The target was a DUF3883 domain-containing protein from Enterococcus.

Target sequence: MGEEIVVKYEKNRLANYPNLARNVKQVSLTDDSLGYDIRSYNEDGTERQIEVKSTSSLKSKKLEFYLSANELQRAKILPNYLLYRVFDVEESPEIVMIESPFSIEKIDEIDITPTNYFVQIKTD

Starting nanobody, numbered sequentially along the chain: QVQLVESGGGLVQAGGSLRLSCAASGFTFSTYNMAWYRQAPGKEREWVAAIDSSGSSTKYADSVKGRFTISRDNAKNTVYLQMNSLKPEDTAVYYCYVYVDGEYWGQGTQVTVSA

Predicted complex (target, then binder):
């Protein structure tokens, strides 16, 4: 799916660092509490925390997707969080990379709309 | 099938120049980063240079900076390594490299630099 495409993309991006490339891993398969999908690396060896959002739709300028509450919370505190939007995932995939989309500097430029509500009713 | 074929190696005197070529096929070349590696006798293979898919970003190992230039021609599906001011320490088999769905290496081209 989109995660496998991003793993391959990252391994190619790290062509000059094959040891880092070999460590690129889809971490959501083994620990989905991390709040991101893929562990990758910058060239200096520091970690990249990559969230993958795939769609069958063709590339557009509007980036719309859903996040869970855990994903959003982790995206706000992870030091090197990136979002990779994968368009046309089933045919000719195109990746749009967005660095730190939920940072303080960028938060006013996005709209976040809650779609689920936690309901608690006290019954004495 | 992904194939990488290097050419342009040979024997050259120290201080001389060579230009290596790597012809690529079996994948959409223009969307992949490419790299050159080399392996001297009795040593581990080491990275030499890399170039991004557009050709706008290049990187080099410290031992070759200022002497080697990586470039690419996406219309010809070819990546190049211009090697100037060659030293005997540059003697090695030079390999073209790409990651597509796995690691792919060419068969290599021998560069021998005589003192």
């Amino acid at each position: 799916m989109g995660e496998e495409i991003v793993v391959k993309y990252e391994k190619n991006r790290l062509a000059n660092y094959p040891n880092l490339a070999r460590n690129v891993k889809q971490v959501s398969l083994t620990d989905d509490s991390l709040g991101y999908d893929i562990r990758s690396y910058n060239e200096d060896g520091t970690e990249r925390q990559i969230e993958v959002k795939s769609t069958s739709s063709l590339k557009s300028k509007k980036l719309e997707f859903y996040l869970s509450a855990n994903e959003l919370q982790r995206a706000k505190i992870l030091p090197n969080y990136l979002l990779y939007r994968v368009f046309d995932v089933e045919e000719s995939p195109e990746i749009v990379m967005i660095e730190s989309p939920f940072s303080i500097e960028k938060i006013d430029e996005i709209d976040i709309t809650p779609t689920n509500y936690f309901v608690q009713i006290k019954t004495d | 099938q992904v194939q990488l074929v290097e050419s342009g190696g040979g024997l050259v005197q120290a201080g001389g120049s060579l230009r290596l070529s790597c012809a690529a096929s079996g994948f959409t070349f223009s969307t992949y980063n490419m790299a050159w590696y080399r392996q001297a006798p009795g040593k581990e293979r080491e990275w030499v240079a890399a170039i991004d898919s557009s050709g706008s970003s290049t990187k080099y190992a410290d031992s070759v900076k200022g002497r080697f230039t990586i470039s690419r021609d996406n219309a010809k599906n070819t990546v190049y390594l211009q090697m100037n001011s060659l030293k005997p320490e540059d003697t090695a088999v030079y390999y073209c490299y790409v990651y597509v769905d796995g690691e792919y290496w060419g068969q290599g081209t021998q560069v021998t630099v005589s003192a």

All structures and binding effects described here were computed, and none was measured.

## Variant 1: Y97M

The thing to know about Y97M is that it was predicted to weaken the interaction greatly. In the starting design, Y97 of the binder's CDR3 packed against target A15, a small loop residue. With methionine, no reliable pose emerged, suggesting that a flexible hydrophobic chain could not stand in for the flat ring.

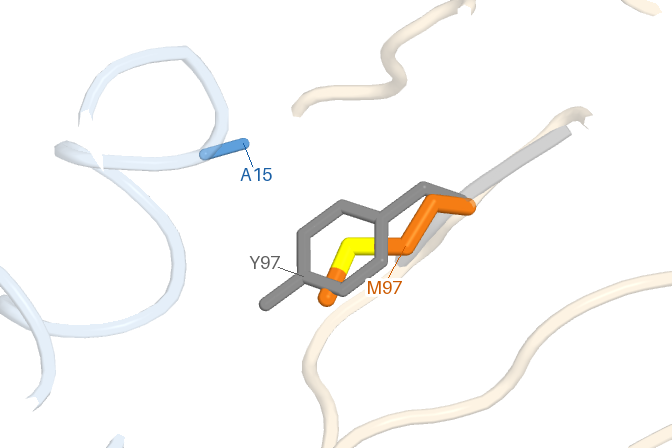
Y97M beside target A15, overlaid on the parent's pose, with the old side chain gray, the new one orange and target residues blue. Here and below, any dashes link polar atoms that lie close in one sampled model; a bond that most other predictions lack is treated as absent in the text.

## Variant 2: Y99W

The predicted effect of Y99W on binding was strongly detrimental. Binder Y99, also in CDR3, lay against the target's helical K11 and N12 and made a backbone hydrogen bond to N12. Tryptophan kept the aromatic character but gave no dependable pose, perhaps because its larger ring system did not fit against the helix.

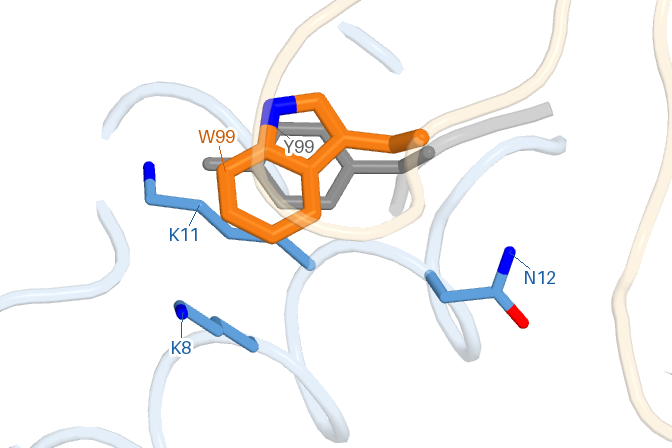
Y99W with target K8, K11 and N12.

## Variant 3: N33T

According to the structural model, N33T increased binding. This CDR1 position kept its backbone hydrogen bond to target N12, and threonine added packing against the same residue. Its compact, branched side chain may have fitted more snugly, although binder A35 and A50 lost their packing against target A15 and N16, respectively. N33T became the parent.

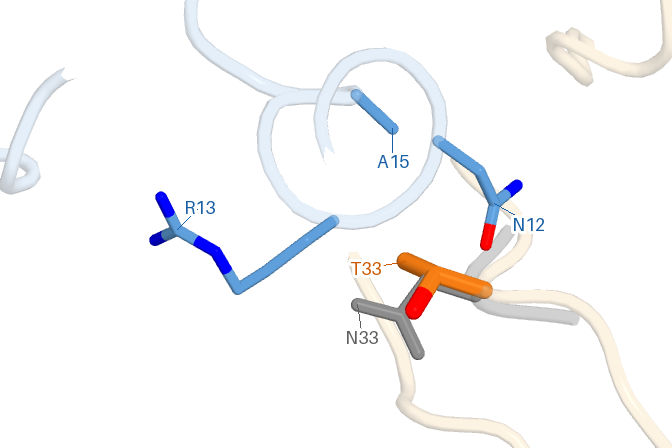
N33T with target N12, R13 and A15.

## Variant 4: Y32E

Y32E ranked far below the parent in predicted binding. Binder Y32, in CDR1, had rested against target N12, and the glutamate variant could not be placed with confidence. Replacing a broad packing surface with a charge that prefers water was a plausible cause.

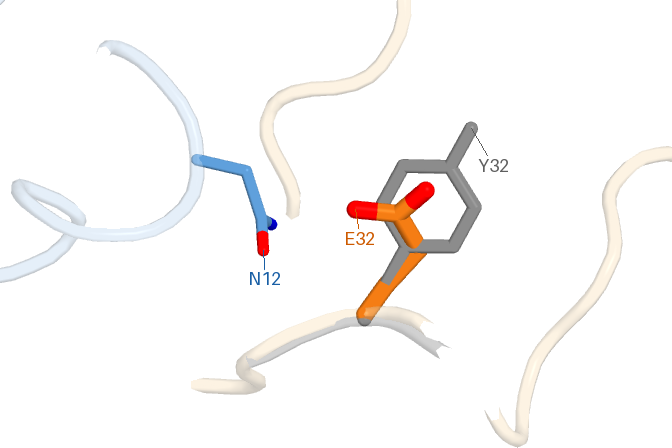
Y32E near target N12, overlaid on the parent's pose.

## Variant 5: Y99R

Y99R was expected to make the binder far inferior to the parent. The ring that had covered target K11 and N12 was gone, and no convincing pose remained. Arginine brought a positive charge toward a helix already bearing lysines, which may have compounded the loss of packing.

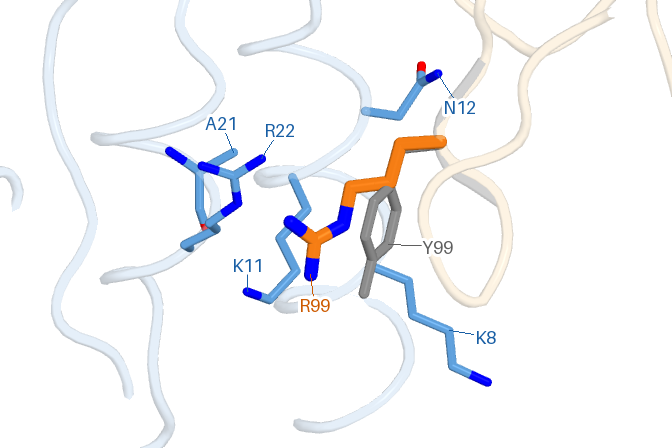
Y99R overlaid on the parent's pose, with target K8, K11, N12, A21 and R22.

## Variant 6: Y97F

Adding Y97F was predicted to make binding much weaker. Phenylalanine removed only the hydroxyl from the ring that contacted target A15, yet the model no longer settled on a pose. This implicated the hydroxyl, but the parent showed no hydrogen bond from it to the target, so the contacts left its role unexplained.

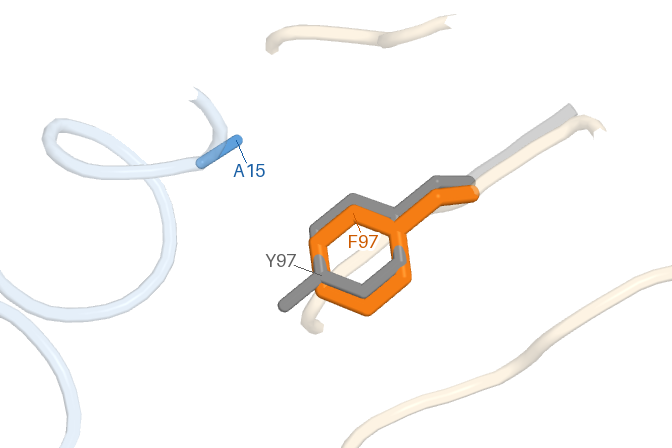
Y97F beside target A15.

## Variant 7: Y32L

Y32L strengthened the modelled interaction. Leucine packed against target N12 just as tyrosine had, so the position did not need an aromatic ring. A smaller nonpolar side chain may have sat more comfortably there, though no new contact accounted for the gain. The parent became Y32L/N33T.

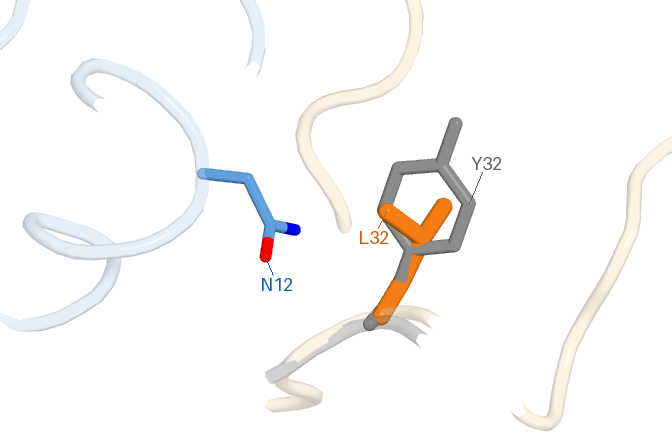
Y32L against target N12.

## Variant 8: A50M

The computed effect of A50M on binding was favorable. In the parent, A50 of the binder's CDR2 only grazed the target's loop residue N16, whereas methionine packed against it. The longer, flexible side chain probably filled space that alanine left open. Y32L/N33T/A50M was carried forward as the parent.

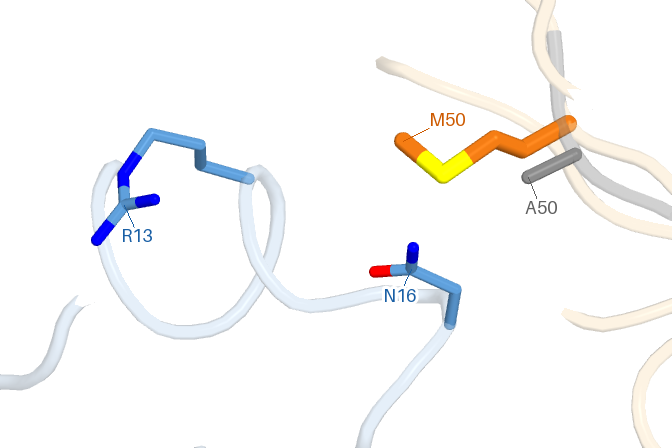
A50M with target R13 and N16.

## Variant 9: E103H

In the model, E103H sharply decreased binding. Binder E103, in CDR3, had formed a salt bridge with the target's helical R22. Histidine had no negative charge to offer the arginine, which probably explained why no trustworthy pose was found.

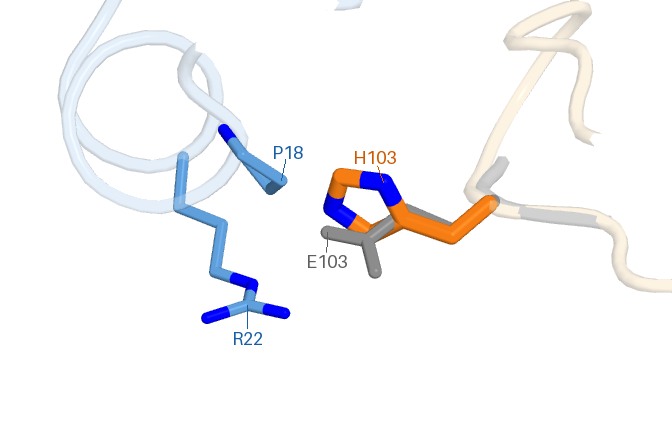
E103H overlaid on the parent's pose, with target P18 and R22.

## Variant 10: T33H

The prediction placed T33H below the parent. Histidine preserved the backbone hydrogen bond to target N12 and reached target R13. Binder M50 also gained packing against target A15, and binder K59 against target E43. These additions did not explain the decline, though the position may simply have suited a compact side chain. T33 stayed.

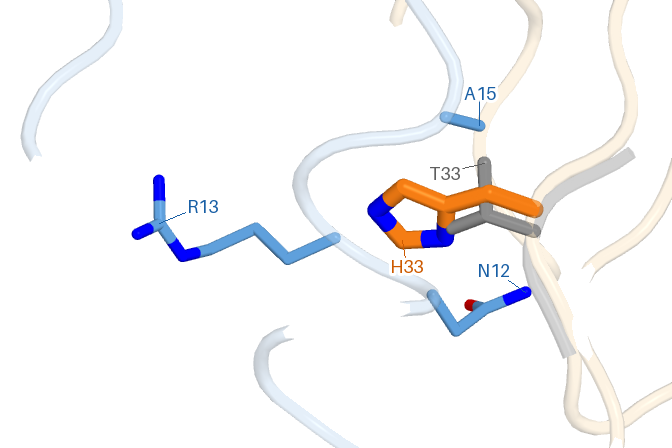
T33H with target N12, R13 and A15.

## Variant 11: V98H

V98H presumably made the binder far poorer than the parent. Binder V98 had only brushed target N12, yet histidine left no credible pose. Because the valine lay between Y97 and Y99, a larger, more polar replacement may have disturbed the way CDR3 presented those rings.

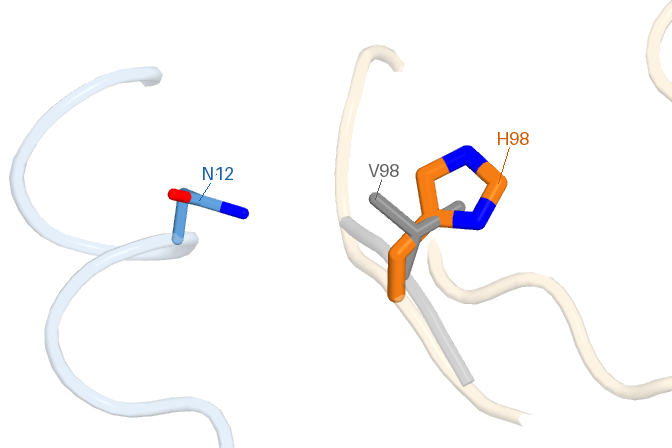
V98H near target N12.

## Variant 12: D101Y

With D101Y, binding was expected to be weaker. Both aspartate and tyrosine at this CDR3 position made only glancing contact with target K8, so the ring bought no real packing. Losing a negative charge near the lysine may have mattered, although the parent had no salt bridge there.

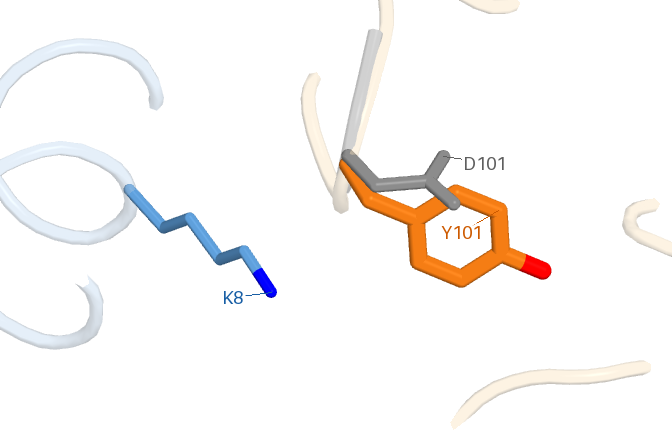
D101Y near target K8.

## Variant 13: L32I

L32I weakened the predicted interaction. Isoleucine still packed against target N12, so the contacts did not distinguish the two isomers. Branching closer to the backbone may have suited this part of CDR1 less well, and leucine was kept.

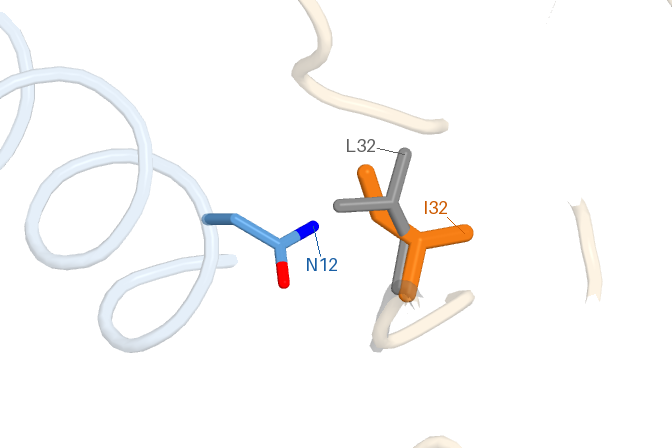
L32I against target N12.

## Variant 14: Y97T

The modelled effect of Y97T was severely detrimental. Threonine offered a hydroxyl but lacked the reach of the ring that met target A15, and the pose became uncertain. Together with methionine and phenylalanine, it suggested that the position needed both the ring and its hydroxyl.

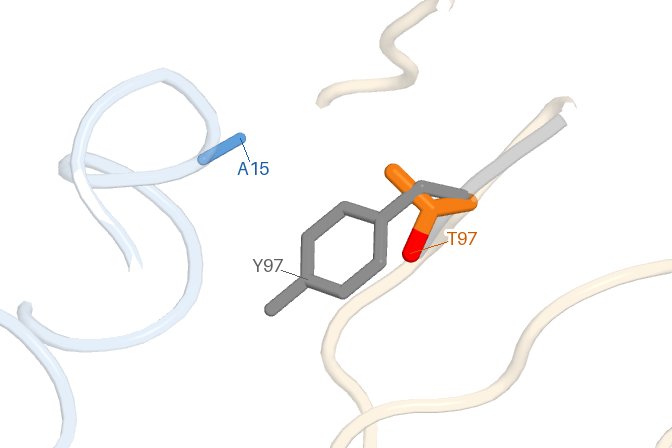
Y97T beside target A15, overlaid on the parent's pose.

## Variant 15: V100L

According to the model, V100L decreased binding. Leucine at this CDR3 position, like valine, scarcely reached target K8. The extra carbon added no packing, and the contacts offered no clear reason for the drop.

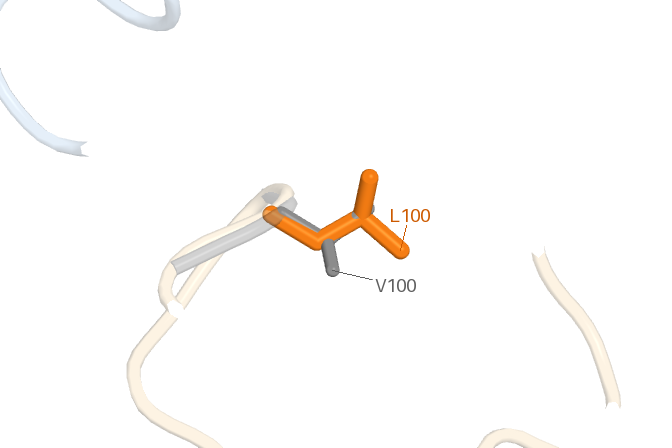
V100L, with no target residue close enough to be drawn.

## Variant 16: Y99E

Y99E fell far below the parent in predicted binding. In this parent, binder Y99 packed against target K8 as well as K11 and N12, and kept its backbone hydrogen bond to N12. Glutamate might have complemented the lysines, but it yielded no reliable pose. With both charges now tried, ring packing looked more important than electrostatics here.

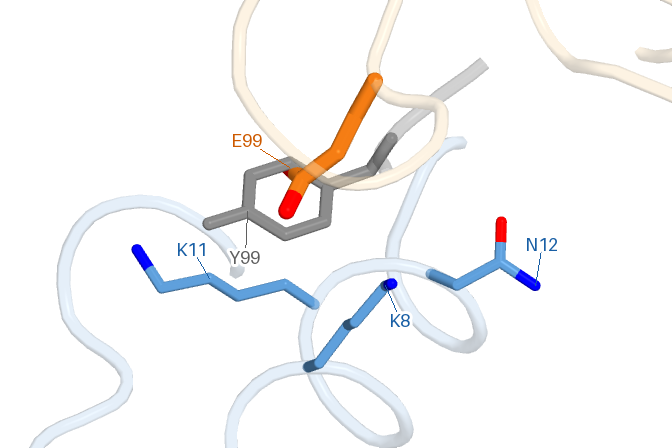
Y99E with target K8, K11 and N12.

## Variant 17: E103K

E103K was expected to leave the binder much worse than the parent. It replaced the salt bridge to target R22 with a pairing of like charges, and the model found no convincing arrangement. Repulsion probably added to the cost of losing the bridge.

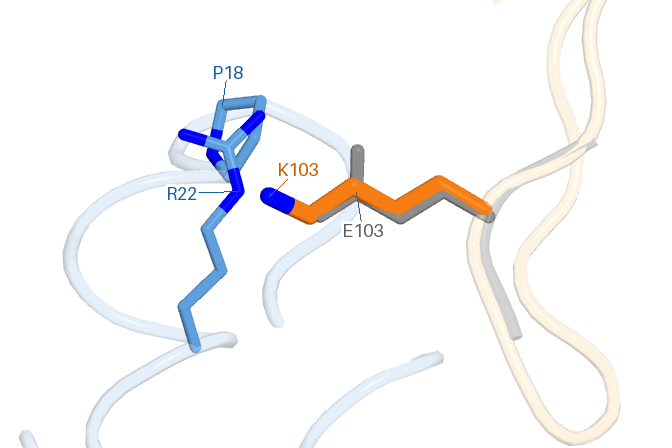
E103K overlaid on the parent's pose, with target P18 and R22.

## Variant 18: Y99S

Introducing Y99S was predicted to make binding far weaker. Serine was too short to reproduce the packing against target K8, K11 and N12, and no dependable pose resulted. Every substitution here had left the main chain able to hydrogen bond in principle, so the tyrosine side chain itself appeared essential.

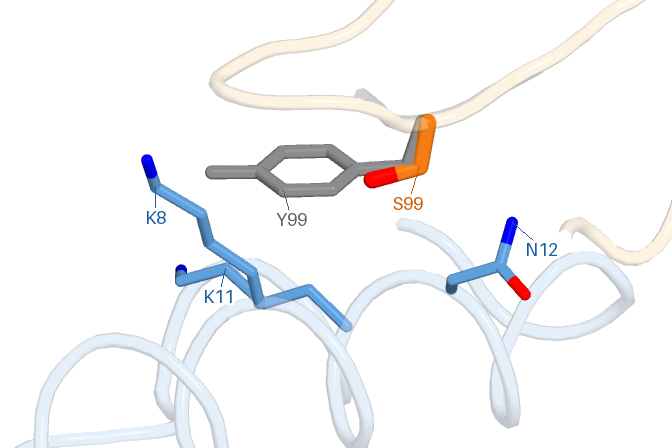
Y99S overlaid on the parent's pose, with target K8, K11 and N12.

## Variant 19: E103I

E103I greatly weakened the computed interaction. Isoleucine could not form the salt bridge with target R22, and this variant too lacked a well-defined pose. Histidine, lysine and isoleucine all lacked the negative charge, making its loss the simplest shared explanation.

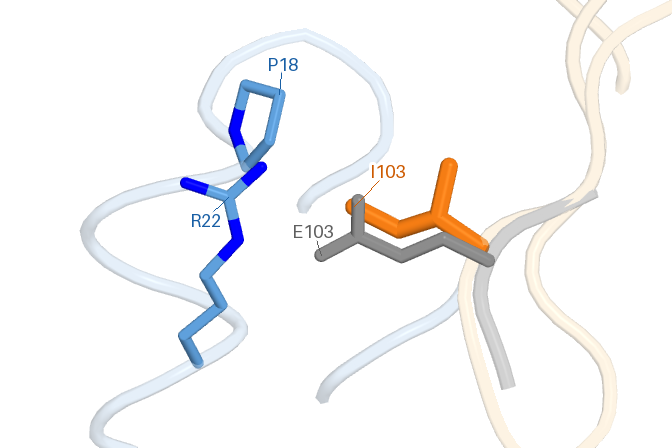
E103I overlaid on the parent's pose, with target P18 and R22.

## The design and its target

The best design was Y32L/N33T/A50M. Its predicted binding was far better than that of the starting nanobody, and its interface was modelled with moderate confidence.

Final sequence: QVQLVESGGGLVQAGGSLRLSCAASGFTFSTLTMAWYRQAPGKEREWVAMIDSSGSSTKYADSVKGRFTISRDNAKNTVYLQMNSLKPEDTAVYYCYVYVDGEYWGQGTQVTVSA

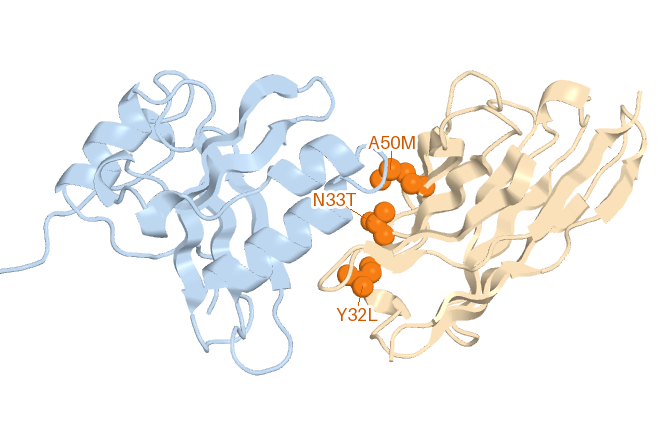
The whole final complex, with the target pale blue, the binder pale orange and the side chains that differ from the start as orange spheres.

The predictions favored keeping three CDR3 residues of the binder intact: Y97 against target A15, Y99 against target K8, K11 and N12, and E103 paired with target R22. Even close aromatic relatives did not replace the tyrosines, and only the acidic side chain sustained the pose at position 103.

Around target N12, they favored leucine at binder position 32 and a compact threonine at 33, with backbone hydrogen bonds from binder positions 33 and 99. Target N16 was better met by methionine than alanine at binder position 50. Three other binder residues contributed contacts but were never varied. Framework Y37 hydrogen bonded to the backbone of target A15 and packed against target P18, framework W47 lay against target N16, and K59 in CDR2 formed a salt bridge with target E43.

The predictions argued against glutamate or isoleucine at binder position 32, histidine at 33, either charge at 99 and loss of the acid at 103. They also disfavored the larger side chains tried at binder positions 98, 100 and 101, where slight contact with the target did not mean the residue was free to change.